User: Which surface of the transcription antitermination protein NusB does this 63-residue minibinder cover?

Target: MTTENNKPPVKTANQRGAARLAAVQALYQMDIGGTGVLEVVAEYETHRLGQEIDGETYLKADASWFRSIVAGVVRDQTKIDPLIRQALQDDWSLARVDSTVRAILRAGTFELLERKDVPIAVIVTEYVEIAHAFFQEDEPKLVNAVLDRIAKQVRVPAVK

Starting binder: MFTEEDLRAIEKFESYKKLAKEGKFTKKHFEEARKLHRKMVSTSPHNLEFFYLYVQIIFLLRR

Here is the predicted structure of the unmutated complex.
Amino acid sequence: MTTENNKPPVKTANQRGAARLAAVQALYQMDIGGTGVLEVVAEYETHRLGQEIDGETYLKADASWFRSIVAGVVRDQTKIDPLIRQALQDDWSLARVDSTVRAILRAGTFELLERKDVPIAVIVTEYVEIAHAFFQEDEPKLVNAVLDRIAKQVRVPAVK
Amino acid sequence: MFTEEDLRAIEKFESYKKLAKEGKFTKKHFEEARKLHRKMVSTSPHNLEFFYLYVQIIFLLRR
Repeated sequence: MTTENNKPPVKTANQRGAARLAAVQALYQMDIGGTGVLEVVAEYETHRLGQEIDGETYLKADASWFRSIVAGVVRDQTKIDPLIRQALQDDWSLARVDSTVRAILRAGTFELLERKDVPIAVIVTEYVEIAHAFFQEDEPKLVNAVLDRIAKQVRVPAVK
Repeated sequence: MFTEEDLRAIEKFESYKKLAKEGKFTKKHFEEARKLHRKMVSTSPHNLEFFYLYVQIIFLLRR
């Protein structure tokens, strides 16, 4: 049953999806504001991951999942950023992409590297859905293409 | 300190949050909120607060 679509294209999230969005937010903060990883993680675990808005608890993020992504991006930065740069393939530098796109790509790349227990399609779909929350034009397609290319690089079996 | 422009933007984000809570947040509101968020994060010393205000709306839409 299709109605006239006046709604933004946003999909419901679970606790891991909330943790992913929170991680994108934290990575953006570190990128723009220069805040260190320990300070950001402490701030978010104390104040941001299960916040009440106007007396209503609106979403609980999985704190362990959140911390793993944010700390992992920082730890693995020297692997993550070159992978993104290579997958962008055109004259783009990583510095030229939107700061929110960059945060999404960093978090997604970390999960592709370190969350081998999570299927590629799940990771790519989740970060593309986050991109849809922020963008309506080409950015979700860019995120999809970049993460898919990275997955092909980092999820290759040792044989074959 | 918040400027007059900051205060006007905060009021706008609060109205968007109310619309999101009520299920009345539209594609047009999304375009406006995204543009306002981008403007405020680039021009205000309170850029992180404006990013958080926008993300709160996104959390509400994704619930």

Expert: It covers a helical face including the target's Leu21, Gln25, Tyr28, Ala133 and Phe134, plus the N-terminal stretch around Pro8 and the loop from Ile53 to Leu59. All structures and outcomes here are computed predictions, not measurements.

User: Take that binder as the working design. What happens to binding when it carries K21R?

Expert: Binding probably deteriorates. Lys21, in the binder's first helix, lies against target Ile53 and forms a salt bridge with Asp54. Arginine keeps the charge but yields no reliable placement, suggesting that shape matters too.

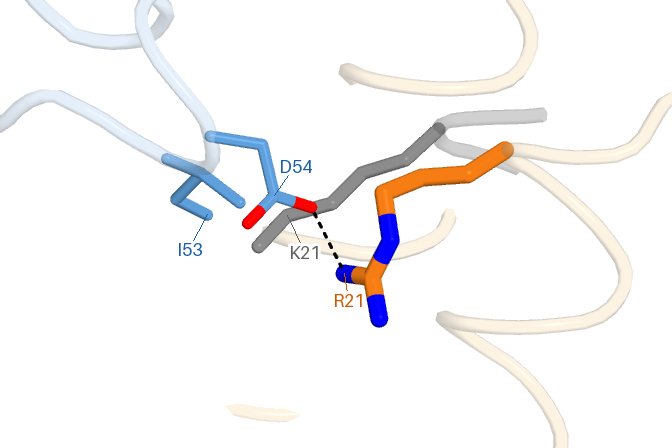
K21R beside target Ile53 and Asp54, with the old side chain gray, the new one orange and target residues blue. Here and below, any dashes link polar atoms that lie close in one sampled model; only those that persist from model to model count as bonds in the text.

User: Does F30M favour or disfavour binding?

Expert: It disfavours predicted binding. Phe30, in the binder's second helix, rests against target Pro8 and Ala133. Flexible methionine may fill that space less well than a ring, though its contacts are uncertain.

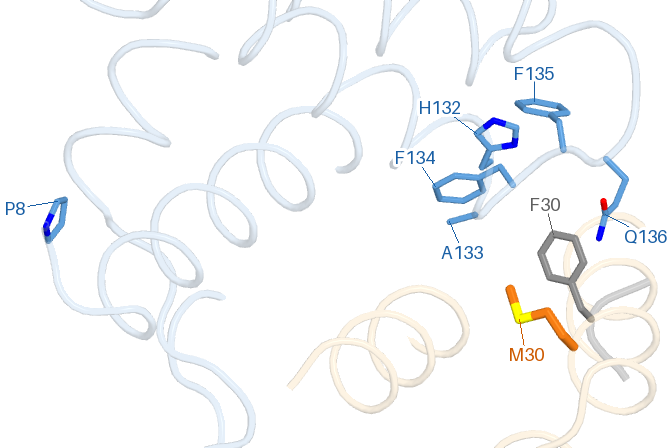
F30M near target Pro8, Ala133 and Phe134.

User: Would R38I bind any differently from the working design?

Expert: Yes, more weakly, as modelled. The binder's second-helix Arg38 pairs with target Asp98 and touches Phe135. Isoleucine cannot form that salt bridge, a possible cause, though the variant's placement is unsure.

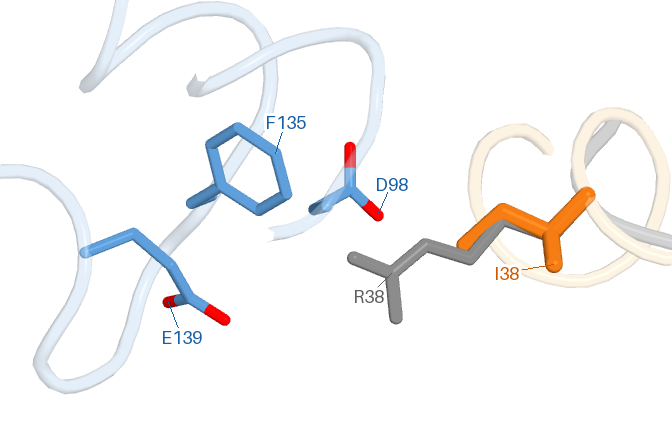
R38I laid onto the earlier design's pose, near target Asp98, Phe135 and Glu139.

User: Before I order Y52I, does it hurt binding?

Expert: Yes, binding is expected to suffer. Tyr52, in the binder's third helix, meets target Gln25 and Arg48 and hydrogen-bonds to Gln29. No dependable complex emerges, but a short, nonpolar side chain plausibly suits this polar patch poorly.

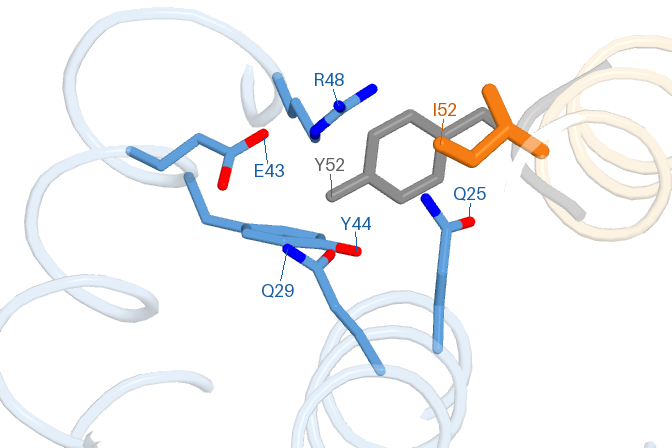
Y52I near target Gln25, Gln29 and Arg48.

User: Would you estimate that K21M/F51T strengthens, weakens or preserves binding?

Expert: Weakens it greatly, by this estimate. Methionine removes the charge facing target Asp54, while threonine replaces a third-helix ring nestled against target Gln25, Tyr28 and Phe134. The new arrangement is uncertain, and either loss could dominate.

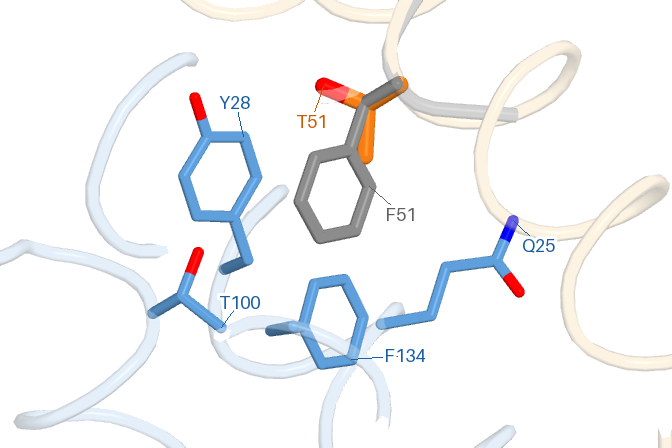
F51T laid onto the earlier design's pose, near target Gln25, Tyr28 and Phe134.

User: What happens with Y54I/R62N?

Expert: Binding probably worsens. On the binder's third helix, Tyr54 hydrogen-bonds to the backbone of target Ala133 and touches Phe134, while binder Arg62 lies along target Val10 and Ala13. Losing the hydroxyl or arginine's reach could matter, but the new contacts are unresolved.

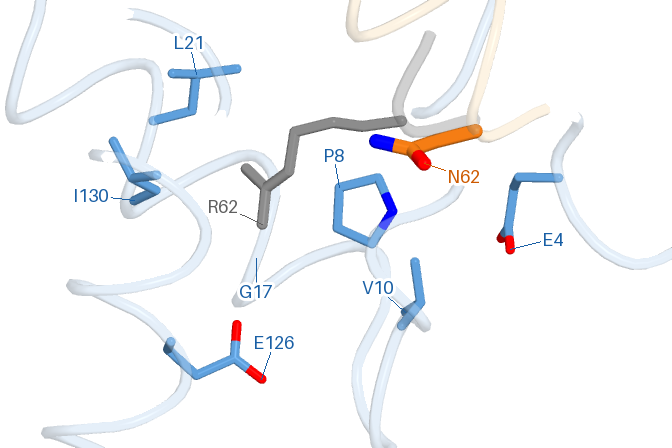
R62N near target Val10, Gly17 and Leu21.

User: Is Y54F/I58E favourable for binding?

Expert: It is strongly unfavourable in the prediction. Phenylalanine lacks the hydroxyl that bonds to target Ala133, and glutamate puts a charge where the binder's third-helix Ile58 meets target Leu21 and Ala133. Burying charge is usually costly, but this step neither separates the substitutions nor gives a trustworthy structure.

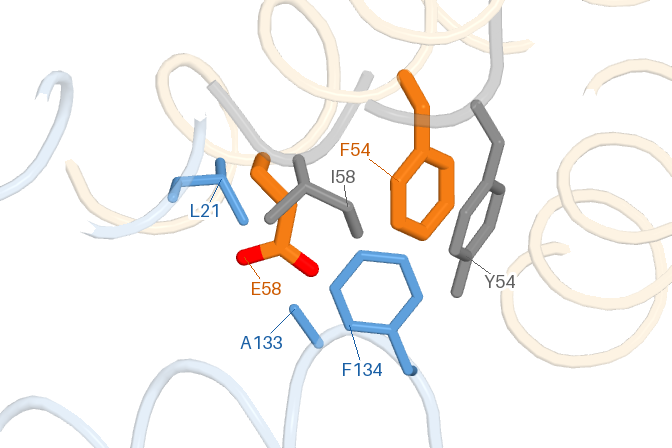
Y54F/I58E near target Leu21, Ala133 and Phe134.

User: Would F30H/R38L change binding?

Expert: Yes, it is predicted to be weaker. Histidine brings polarity to the contact with target Pro8 and Ala133, and leucine cannot pair with target Asp98. Either might explain why the binder finds no settled position.

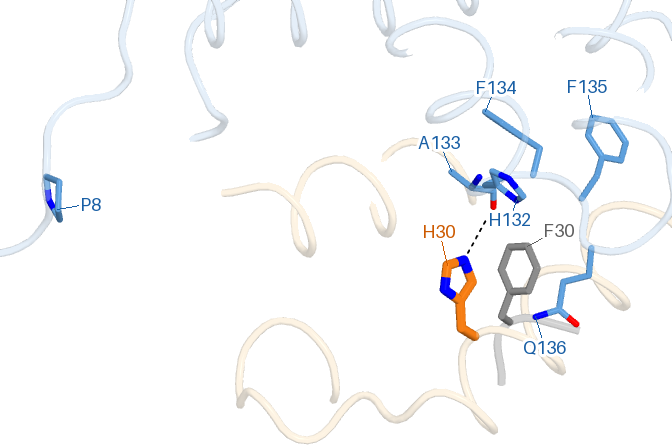
F30H near target Pro8, Ala133 and Phe134.

User: Before L60K/L61A goes on the order sheet, does it hurt?

Expert: Yes, predicted binding suffers. Near the binder's C-terminus, Leu60 only grazes target Tyr58, whereas Leu61 sits against target Pro8 and Val10. Trimming the latter to alanine may cost hydrophobic contact, though the geometry is uncertain and lysine could contribute.

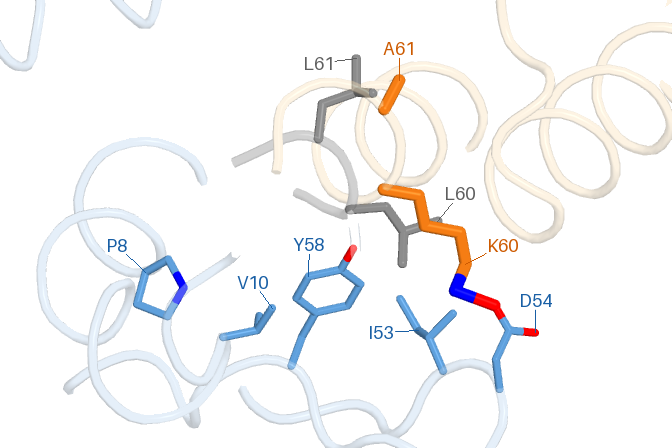
L60K/L61A near target Pro8, Val10 and Tyr58.

User: What is your best estimate for F51L?

Expert: Much weaker binding, by this estimate. Leucine stays hydrophobic, yet no convincing complex results. The binder's Phe51 ring probably offers target Tyr28 and Phe134 a broad aromatic surface that leucine cannot match.

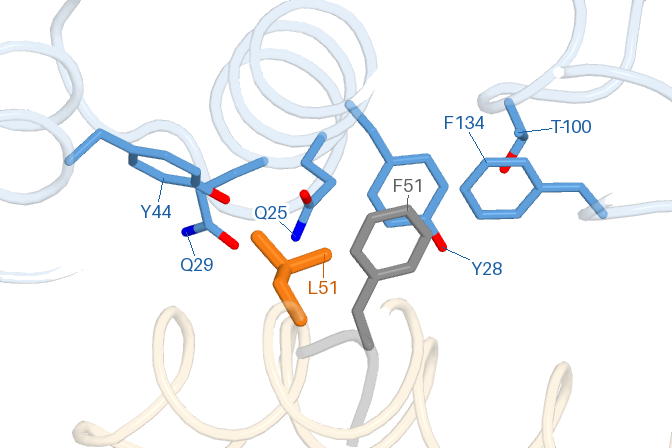
F51L near target Gln25, Tyr28 and Phe134.

User: What happens when the binder carries F30Y/F51H?

Expert: Binding probably deteriorates sharply. Both substitutions keep a ring but add polarity, the first by target Pro8 and Ala133, the second by target Tyr28 and Phe134. Their contacts are unclear, but aromaticity alone seems insufficient.

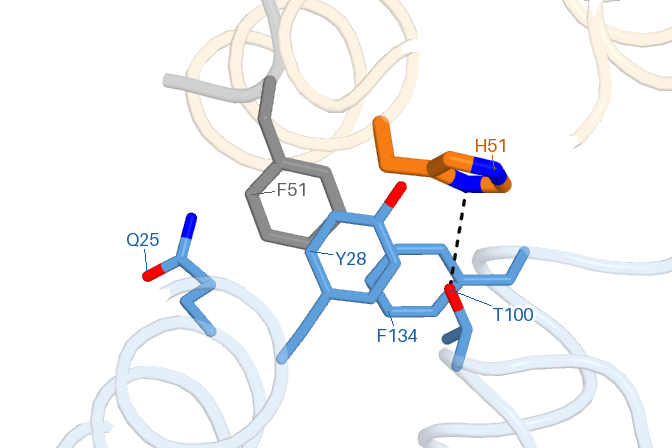
F51H near target Gln25, Tyr28 and Phe134.

User: Does F51Y favour or disfavour binding?

Expert: It disfavours binding, as computed. Tyrosine adds only a hydroxyl, for which the site by target Gln25, Tyr28 and Phe134 may lack room or a partner. No reliable structure confirms either reason.

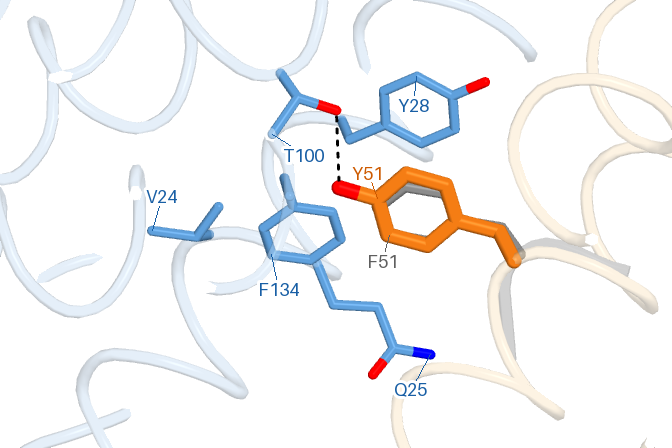
F51Y near target Val24, Tyr28 and Phe134.

User: Would E31D/F51L bind any differently?

Expert: Yes, more weakly in the prediction. The binder's second-helix Glu31 merely brushes target Gln136, while leucine again removes the ring facing target Tyr28 and Phe134. Placement is uncertain, and the contacts do not explain why the drop is milder than with F51L alone.

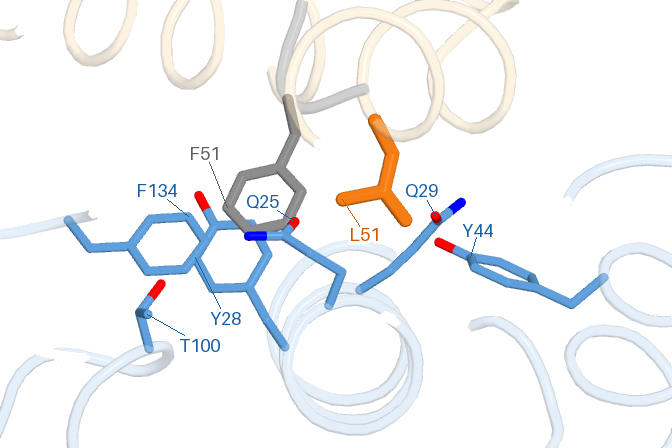
F51L beside target Tyr28, Thr100 and Phe134.

User: Before I order F30V, is it harmful?

Expert: Yes, modelled binding suffers. Valine may be too short to span target Pro8 and Ala133 as the binder's Phe30 does, although its own position is undetermined.

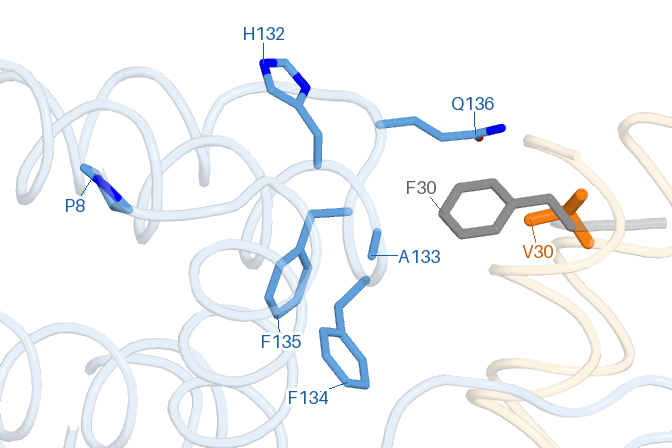
F30V near target Pro8, Ala133 and Phe134.

User: Does F30L/L48Y strengthen, weaken or preserve binding?

Expert: Weakens, by this estimate. The ring facing target Pro8 goes, and bulkier tyrosine replaces the binder's third-helix Leu48 against target Gln29. Neither can be singled out, and the new contacts are unclear. The working design is still the starting sequence.

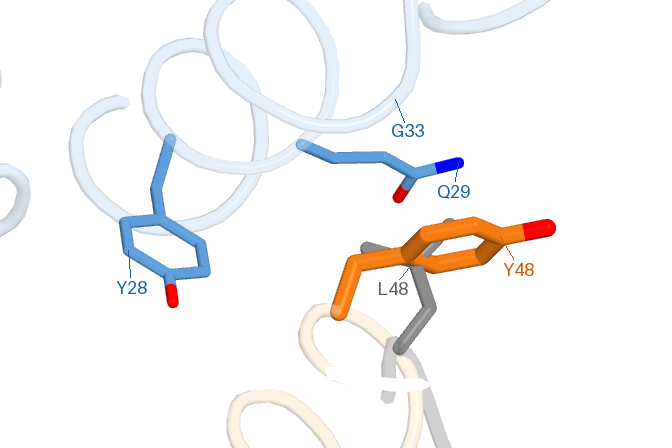
L48Y near target Tyr28, Gln29 and Gly33.

User: What happens with F59Y?

Expert: Binding probably improves greatly. The binder's third-helix Phe59 sits among target Ala18, Leu21, Ala22, Tyr58 and Leu59. Tyrosine keeps the contacts with Leu21, Ala22 and Tyr58 and adds a hydrogen bond to the Ala22 backbone, which plausibly anchors the ring.

Elsewhere, binder Arg34 gains a hydrogen bond to target Gln136 and binder Leu48 reaches target Ile32, while binder Tyr52 loses its contact with target Gln25 and its bond to Gln29. F59Y enters the working design.

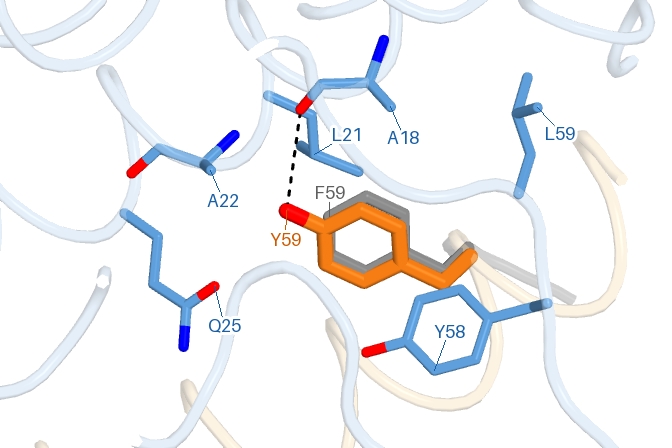
F59Y near target Leu21, Ala22 and Tyr58.

User: Does N47P/Y52E favour or disfavour binding?

Expert: It favours predicted binding. Where binder Tyr52 simply leans on target Arg48, glutamate forms a salt bridge with it and hydrogen-bonds to target Gln25 and Tyr58. Binder Pro47, like the asparagine it replaces, only skims target Tyr28 and Ile32, though proline may steady the start of the third helix.

Binder Arg34 loses its bond to target Gln136. The contacts point toward glutamate, but this step does not isolate it. Both substitutions are carried forward.

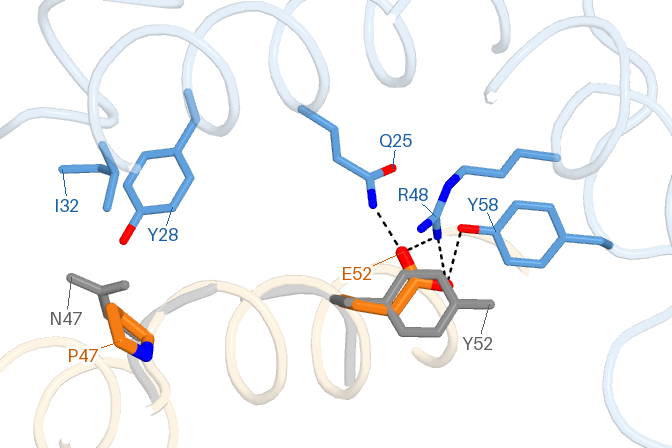
N47P/Y52E near target Gln25, Tyr28, Ile32, Arg48 and Tyr58.

User: Would F13L/E31D bind differently from that working design?

Expert: No, essentially no differently, as predicted. Position 13, in the binder's first helix, makes no consistent target contact with either side chain. Binder Asp31 just reaches target Gln136, and binder Glu52 loses its bond to target Gln25. Neither substitution is kept.

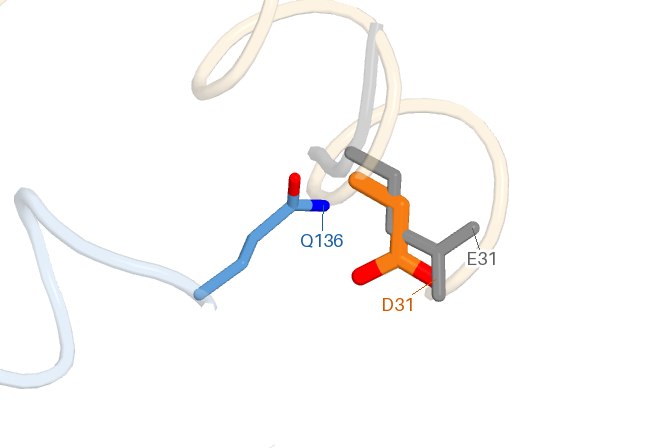
E31D beside target Gln136.

User: Before I order L61V, does it hurt binding?

Expert: Yes, binding is expected to suffer. Shorter valine loses leucine's hold on target Pro8 and Val10. Binder Phe30 also leaves target Val10, and binder Arg62 loses a hydrogen bond to the backbone of target Gly17, suggesting that leucine helps secure this stretch. The working design keeps Leu61.

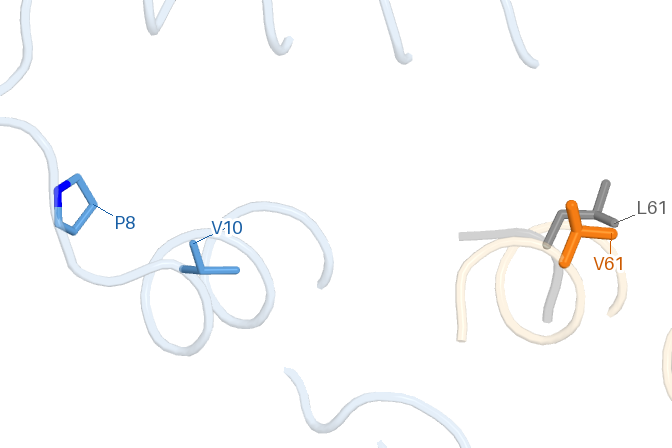
L61V near target Pro8 and Val10.

User: Which design is best overall, and what does this target want?

Expert: The best carries N47P/Y52E/F59Y, with a confidently modelled interface and far better predicted binding than the start.

Final binder: MFTEEDLRAIEKFESYKKLAKEGKFTKKHFEEARKLHRKMVSTSPHPLEFFELYVQIIYLLRR

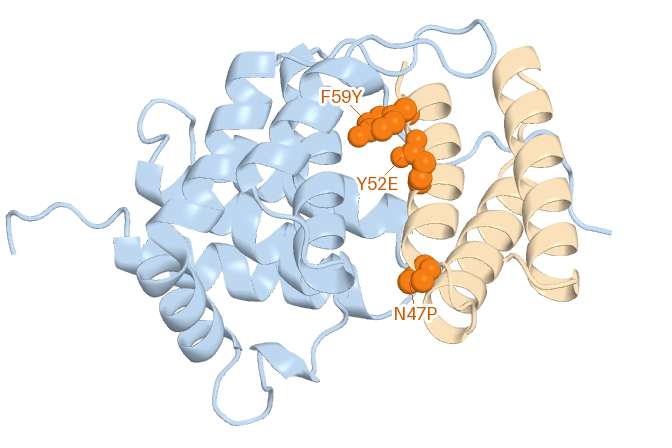
The whole final complex, with the target pale blue, the binder pale orange and the N47P/Y52E/F59Y side chains as orange spheres.

The predictions favour a hydrophobic core on the binder's third helix: Phe51 against target Tyr28 and Phe134, Val55 against target Gln25 and Phe134, and Ile58 against target Leu21 and Ala133. Binder Phe30 and Leu61 supply the nonpolar bulk that holds target Pro8 and Val10.

Polar groups are favoured where they have partners. Binder Tyr59, the clearest single gain, bonds to the target backbone at Ala22, as binder Tyr54 does at Ala133. Binder Glu52, introduced together with Pro47, pairs with target Arg48, and binder Lys21 with target Asp54, while the binder's Arg34 and Arg62 reach the target backbone.

The predictions argue against smaller or more polar replacements for binder Phe51 and Phe30, against shortening Leu61, and probably against charge at position 58. Even conservative substitutions need care: the same added hydroxyl is predicted to help at binder position 59 and hurt at position 51.